Designing a nanobody against a Sporocytophaga lipocalin-like protein

The target is a lipocalin-like domain-containing protein from Sporocytophaga.

Target sequence: MKLKLTLLALSGLLVFAGCKKDKDDDATPSNPPQNTNTKELLVGKNWKLTGAKAFLGDSIDVYNNPLYATYVDCYKDDIITYSEQGTYALNDGDKTCSPALQTSGTWELSADQKTLFMDKGTESERTFNITSITSTTLIANTAFDTDFGPVQAKGTFTAQ

Starting nanobody, numbered sequentially rather than by an antibody scheme: DVQLVESGGGLVQAGGSLGLSCAASGTISAIITTGWYRQAPGKQREMVATSMSGITNRYADSAKGRFTISRDNAKNTVYLQMNSLKPEDTAVYYCNYIVPAGIFYVIKYWGQGTQVTVSS

This is the structural model for those sequences.
């Protein structure tokens, strides 16, 4: 029997709060539409995973620490691209994962462009809270369900 | 497709021991977590032991002190050593693996199960 474990809409949490509170005095930069900035930065680039951390009480570097290299090793040469039309593609590189990874699907941004939804409405739906994006770097948080409960993770991607 | 196969089940007298193993029939490049679950007739499947490789193991209260989960990362094989078995440990035992399946996406595989019967 095979059961697919979908990351939860915990992501709603992740869009969360952290974002907006009111630390500020007057109105906020409530979100001028950042569609052109975030989407323009994301689309049309070859994004490669260059950092990964998992949070289990402590922050664990699963990208650079050789004790954990097997967790990410087959991802390290993968390239993900995002199209203007709302699709993504993953090139699994020279070191492939086994079993094979899902290599395509859909993406969309929340209205405030702080949340990236991948494969929304499917069993493989994932939600990422974008903490930083520049012309060269994307940093986003997400969670995995595990038998230990949700595990928070942070990924760093670099435009190639 | 990957399939997990448990082995080591059987009939054992109360107070005895069994070692279960769980191996994949296909190739798995990485395992995030592994676990053992059991299901007695008419009951829901319950966790017995889980392990996140290199980090921590967790046990159900009914298993603490008697059962030990371990794994051989090189073989992608997980084990459950069961000591001091009791009739209430009678169940079908299932293993699972959680493995990567996409960019920050994982799936869980389950084995077919192995019967453990503890007679008084």

Every structure and every effect on binding described here is a computed prediction, not a measurement.

1. Basically, S53F pushes predicted binding upward. In CDR2, the serine hydrogen-bonds to target Y71 through both side chain and backbone. Phenylalanine keeps the backbone bond and packs against target A54, V62, Y68 and Y71. Covering this nonpolar patch seems to be worth more than the lost hydrogen bond. The candidate becomes the parent, the design on which further substitutions are made.

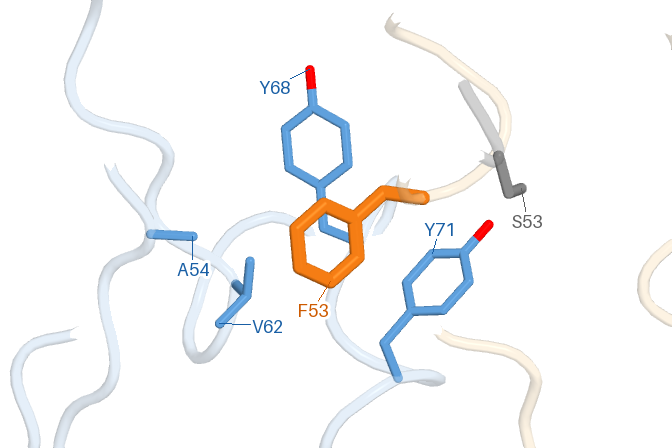
S53F beside target A54, V62, Y68 and Y71, with the old side chain gray, the new one orange and target residues blue. Here and below, any dashes link polar atoms that lie close in one sampled model; some don't hold up in repeat predictions, and the text doesn't count them.

2. The T27H/F53W candidate is expected to bind on par with the parent. In CDR1, histidine keeps threonine's packing and backbone hydrogen bond with target S98. Tryptophan covers much the same patch as phenylalanine, gaining target I60 but giving up Y71, so the larger ring appears to add little. The parent stays.

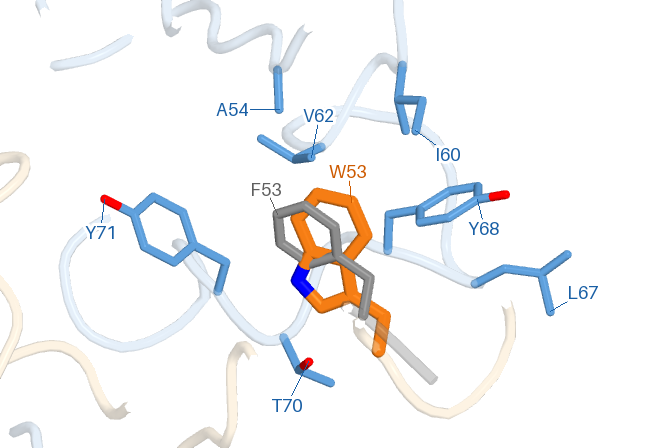
F53W among target A54, I60, V62, Y68 and Y71.

3. For M52L, the predicted call is no difference. Leucine in CDR2 retains methionine's contacts with target L56 and F148 but no longer reaches T146 or V151, which suggests that those two contribute little here. The binder keeps M52.

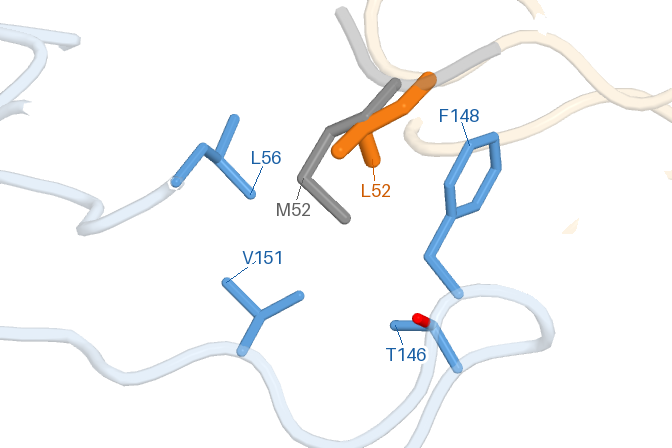
M52L with target L56, T146, F148 and V151.

4. Should I32V/T56I be adopted, the target is predicted to be held more tightly. CDR1 position 32 only grazes target Y71 with either side chain. In CDR2, isoleucine keeps threonine's contact with target F148 and adds target L56. A more hydrophobic residue plausibly suits those neighbors, though neither substitution is tested alone. Both are carried forward.

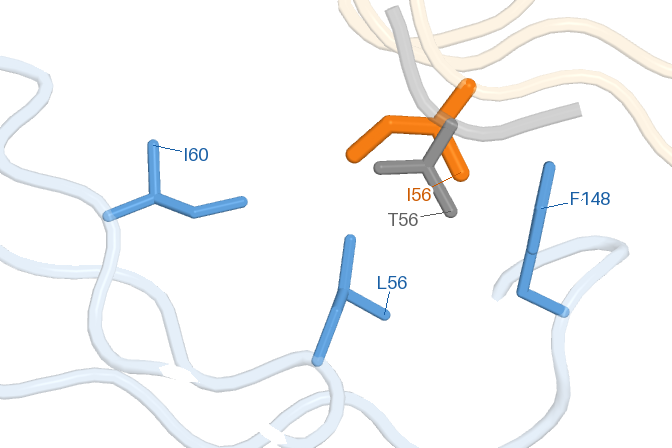
T56I near target L56, I60 and F148.

5. For the T33S/Y105L candidate, the modelled interface binds better. Threonine in CDR1 hardly meets target D147 and F148, whereas serine hydrogen-bonds to both the side chain and backbone of D147. In CDR3, leucine preserves tyrosine's contacts with target S124 and R126 and adds Q102. The new hydrogen bonds are an attractive explanation, but the gain belongs to the pair, and both enter the parent.

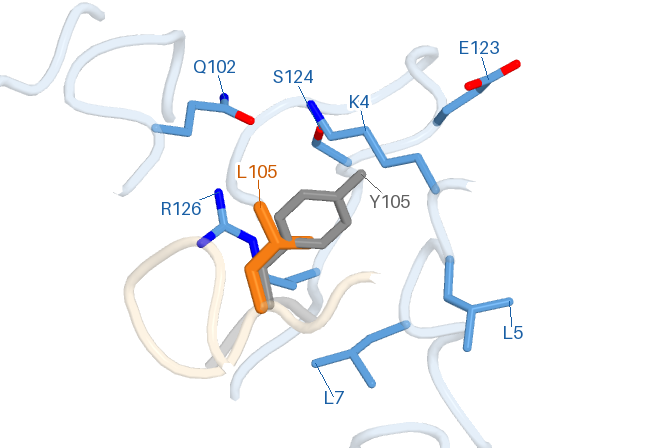
Y105L with target Q102, E123, S124 and R126.

6. G102L is predicted to make the binder neither tighter nor looser than the parent. The CDR3 glycine makes little contact, while leucine rests against target L101, Q102 and R126. However, binder A101 loses its backbone hydrogen bond to target Q102, and binder I103 and F104 each lose some packing. Gains and losses may cancel, and glycine stays.

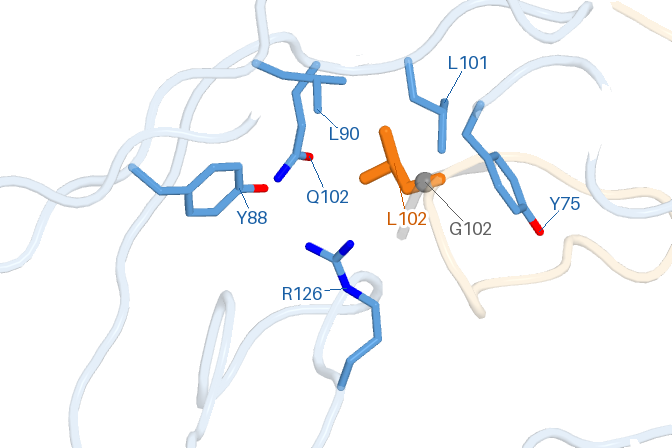
G102L among target Y75, L101, Q102 and R126.

7. In short, F53L pushes predicted binding downward. The parent's ring spans target A54, I60, V62, Y68 and Y71, but leucine reaches only target L56 and Y71. Hydrophobic character alone seems insufficient for this broad patch, so phenylalanine is retained.

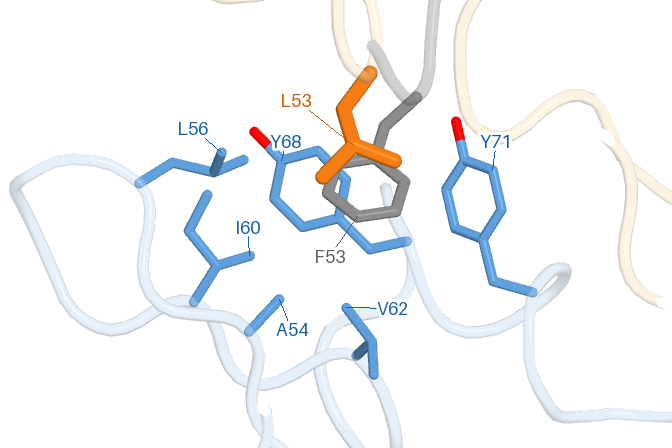
F53L with target A54, L56, I60, V62, Y68 and Y71.

8. The F104P/Y109W candidate is expected to show far weaker binding than the parent. Binder F104, in CDR3, sits against the target's strands at F128, T142, A153, G155 and F157. Proline loses the last three, touches target R126, A143 and F144 instead, and may also constrain the loop. At binder position 109, tryptophan trades tyrosine's contacts with target K2 and P99 for L3. Either change could contribute, and neither is kept.

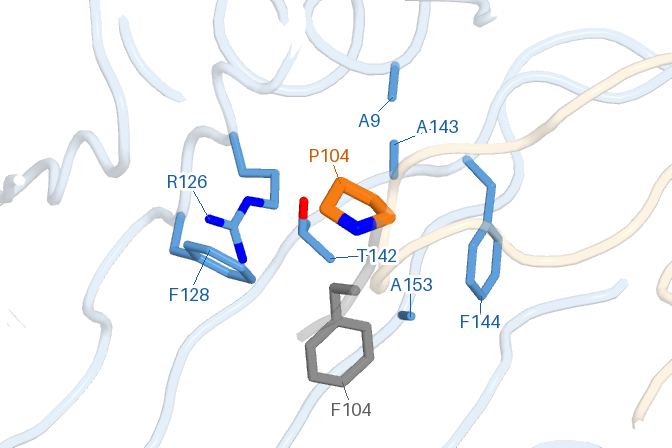
F104P near target R126, F128, T142, A143, F144 and A153.

9. For S29P/A101Q, the computed call is much worse. The CDR1 serine hydrogen-bonds to the backbone of target S98 through both its own backbone and its hydroxyl. Proline, which has neither an amide hydrogen nor a hydroxyl, loses these bonds, although it gains one to target T70. Glutamine in CDR3 keeps alanine's backbone bond to target Q102. This points toward proline as the cause without isolating it. The parent stands.

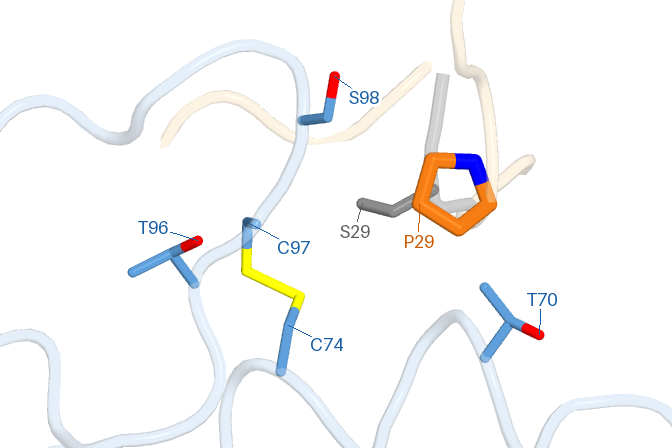
S29P beside target T70, C74, C97 and S98.

10. Should K108Y be adopted, the target is expected to be held more weakly. The CDR3 lysine lies against target L5, while tyrosine instead hydrogen-bonds to the backbone of target D145. Elsewhere, binder I98 parts from target T146 and binder F104 from target F157, losses that may outweigh the new bond. Lysine stays.

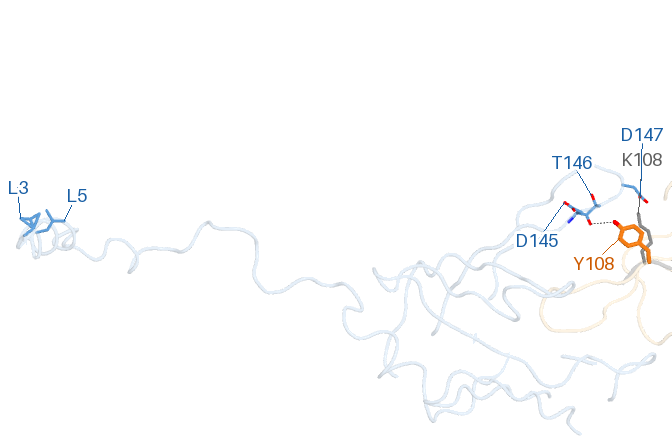
K108Y with target L3, L5, D145, T146 and D147.

11. For the L105H candidate, the modelled interface binds no differently. Histidine still contacts target S124 and R126, giving up leucine's packing with Q102 and adding a hydrogen bond to S124. This fairly polar site appears to accept either side chain, and the parent keeps leucine.

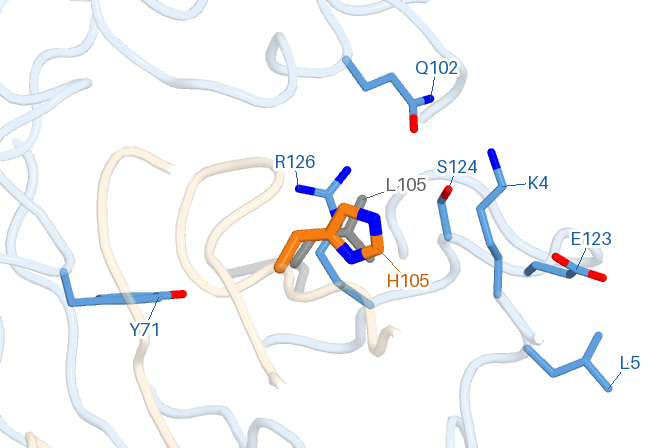
L105H near target Q102, E123, S124 and R126.

12. I55R/G102R is predicted to make a looser binder than the parent. Arginine at CDR2 position 55 touches target L67 and Y68, as isoleucine does. Replacing the glycine adds hydrogen bonds to target Y75, Y88 and Q102, but brings a positive charge close to target R126. Binder A101 also loses its backbone bond to target Q102. Since G102L loses that bond without a net penalty, charge repulsion or the change at position 55 is the likelier cause. Both substitutions are dropped.

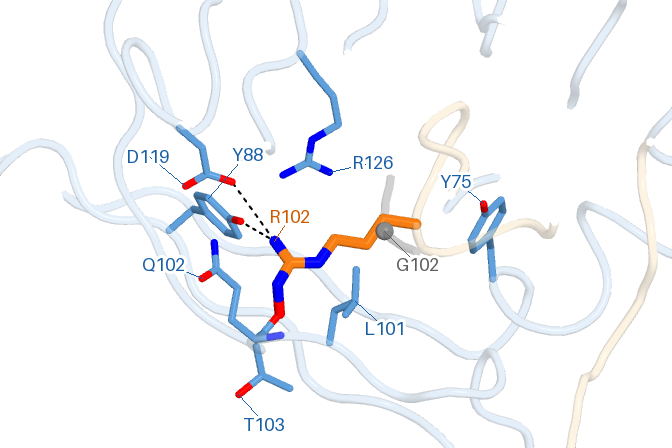
G102R among target Y75, Y88, L101, Q102 and R126.

13. Put simply, F104N pushes computed binding downward. Asparagine still touches target F128 and T142 and forms hydrogen bonds with T142 and the backbone of A143, but it falls short of A153, G155 and F157. Polar contacts apparently cannot replace a ring that fills this largely nonpolar pocket. Phenylalanine stays.

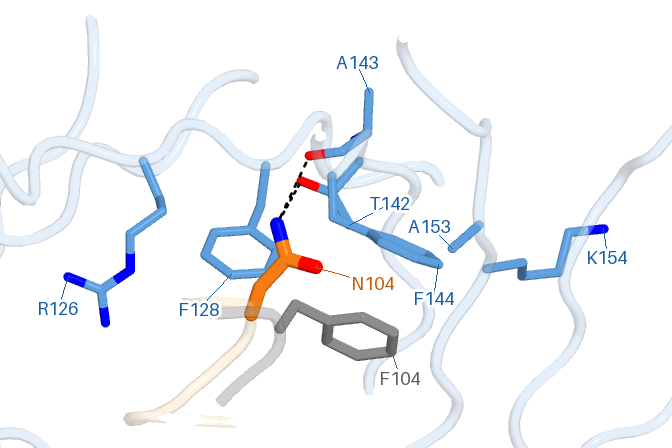
F104N with target F128, T142, A143 and A153.

14. The F53I candidate is expected to show weaker binding than the parent. Of the patch that phenylalanine covers, isoleucine contacts only target Y68. Together with the leucine result, this suggests that the site favors the reach and flat face of an aromatic ring. The parent is unchanged.

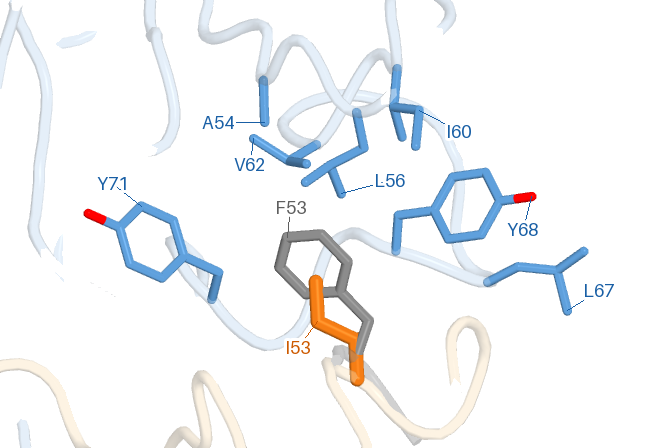
F53I beside target A54, I60, V62, Y68 and Y71.

15. For K108W/Y109D, the predicted call is far worse. In the parent's CDR3, K108 contacts target L5, and Y109 contacts target K2 and P99. The candidate cannot be placed reliably on the target, so there are no trustworthy new contacts to explain the drop. It is set aside.

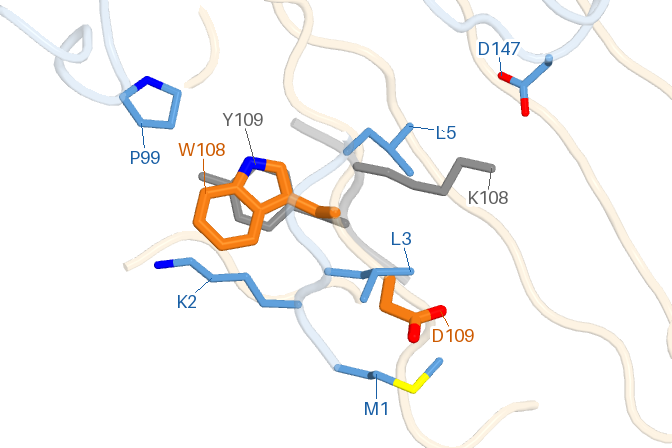
K108W/Y109D laid onto the parent's pose, near target K2, L3, L5, P99 and D147.

16. Should G102F be adopted, the target is predicted to be held about equally tightly. Where glycine scarcely makes contact, the ring meets target Y88, L90, L101, Q102 and R126. As with leucine, though, binder A101 loses its backbone bond to target Q102 and binder I103 loses touch with target L90. Added bulk again seems to exchange one set of contacts for another, and glycine remains.

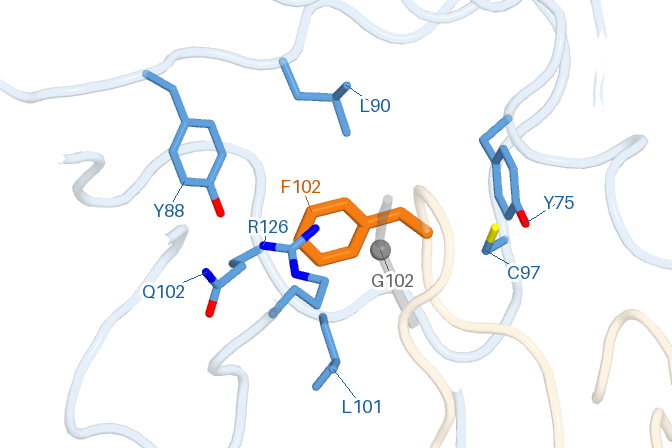
G102F among target Y88, L90, L101, Q102 and R126.

17. For the V106T candidate, the modelled interface binds better. The CDR3 valine contacts target L5 and F144. Threonine, nearly the same shape, lets go of L5 but keeps F144 and adds a hydrogen bond to the backbone of target D145. Binder F104 also gains contact with target L49. The benefit plausibly comes from adding a polar bond without adding bulk, and the substitution is kept.

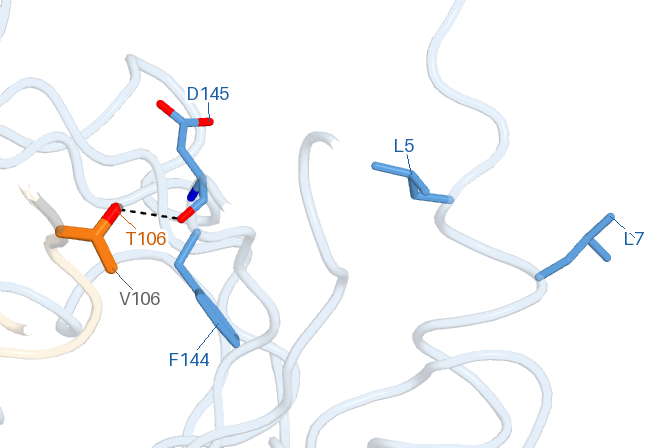
V106T with target L5, L7, F144 and D145.

The best design is candidate 17, which carries I32V/T33S/S53F/T56I/Y105L/V106T. It is predicted to bind far better than the starting nanobody, and its interface is modelled with confidence.

Final sequence: DVQLVESGGGLVQAGGSLGLSCAASGTISAIVSTGWYRQAPGKQREMVATSMFGIINRYADSAKGRFTISRDNAKNTVYLQMNSLKPEDTAVYYCNYIVPAGIFLTIKYWGQGTQVTVSS

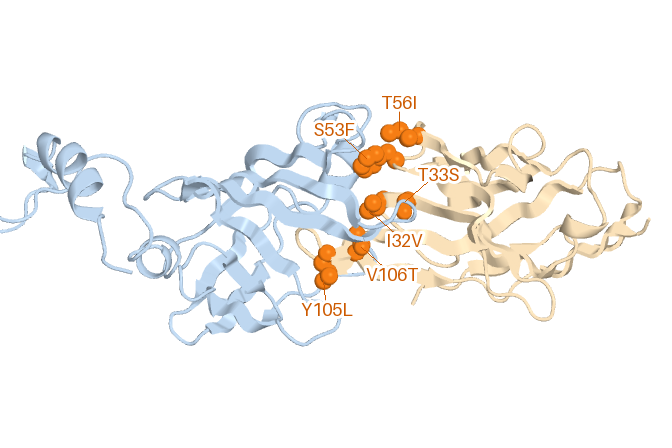
The whole final complex, with the target pale blue, the binder pale orange and the side chains that differ from the start as orange spheres.

Against this target, the predictions favor two aromatic anchors. Binder position 53 needs a ring over the patch around target V62, Y68 and Y71: phenylalanine outdoes serine, leucine and isoleucine, while tryptophan, tried only alongside T27H, brings no further gain. Binder F104 fills the pocket lined by target L49, F128, A153 and F157, with binder I103 packed nearby. In CDR2, nonpolar side chains at positions 52, 55 and 56 extend the contact over target L56, L67, Y68 and F148.

Around these anchors, the favored designs use small polar side chains. Binder S29 bonds to the backbone of target S98, binder T106 to the backbone of target D145, and binder S33 joins Y37 and N96 in bonding to target D147. Binder position 105 accepts leucine or histidine, and position 52 accepts methionine or leucine.

The predictions argue against giving up either aromatic anchor or replacing binder K108 with an aromatic residue. They also suggest avoiding proline at binder positions 29 and 104, arginine at 55 and 102, and replacement of Y109, although these are tested only in pairs. Hydrophobic bulk at position 102 brings no predicted gain, a reminder to weigh each new contact against those it displaces.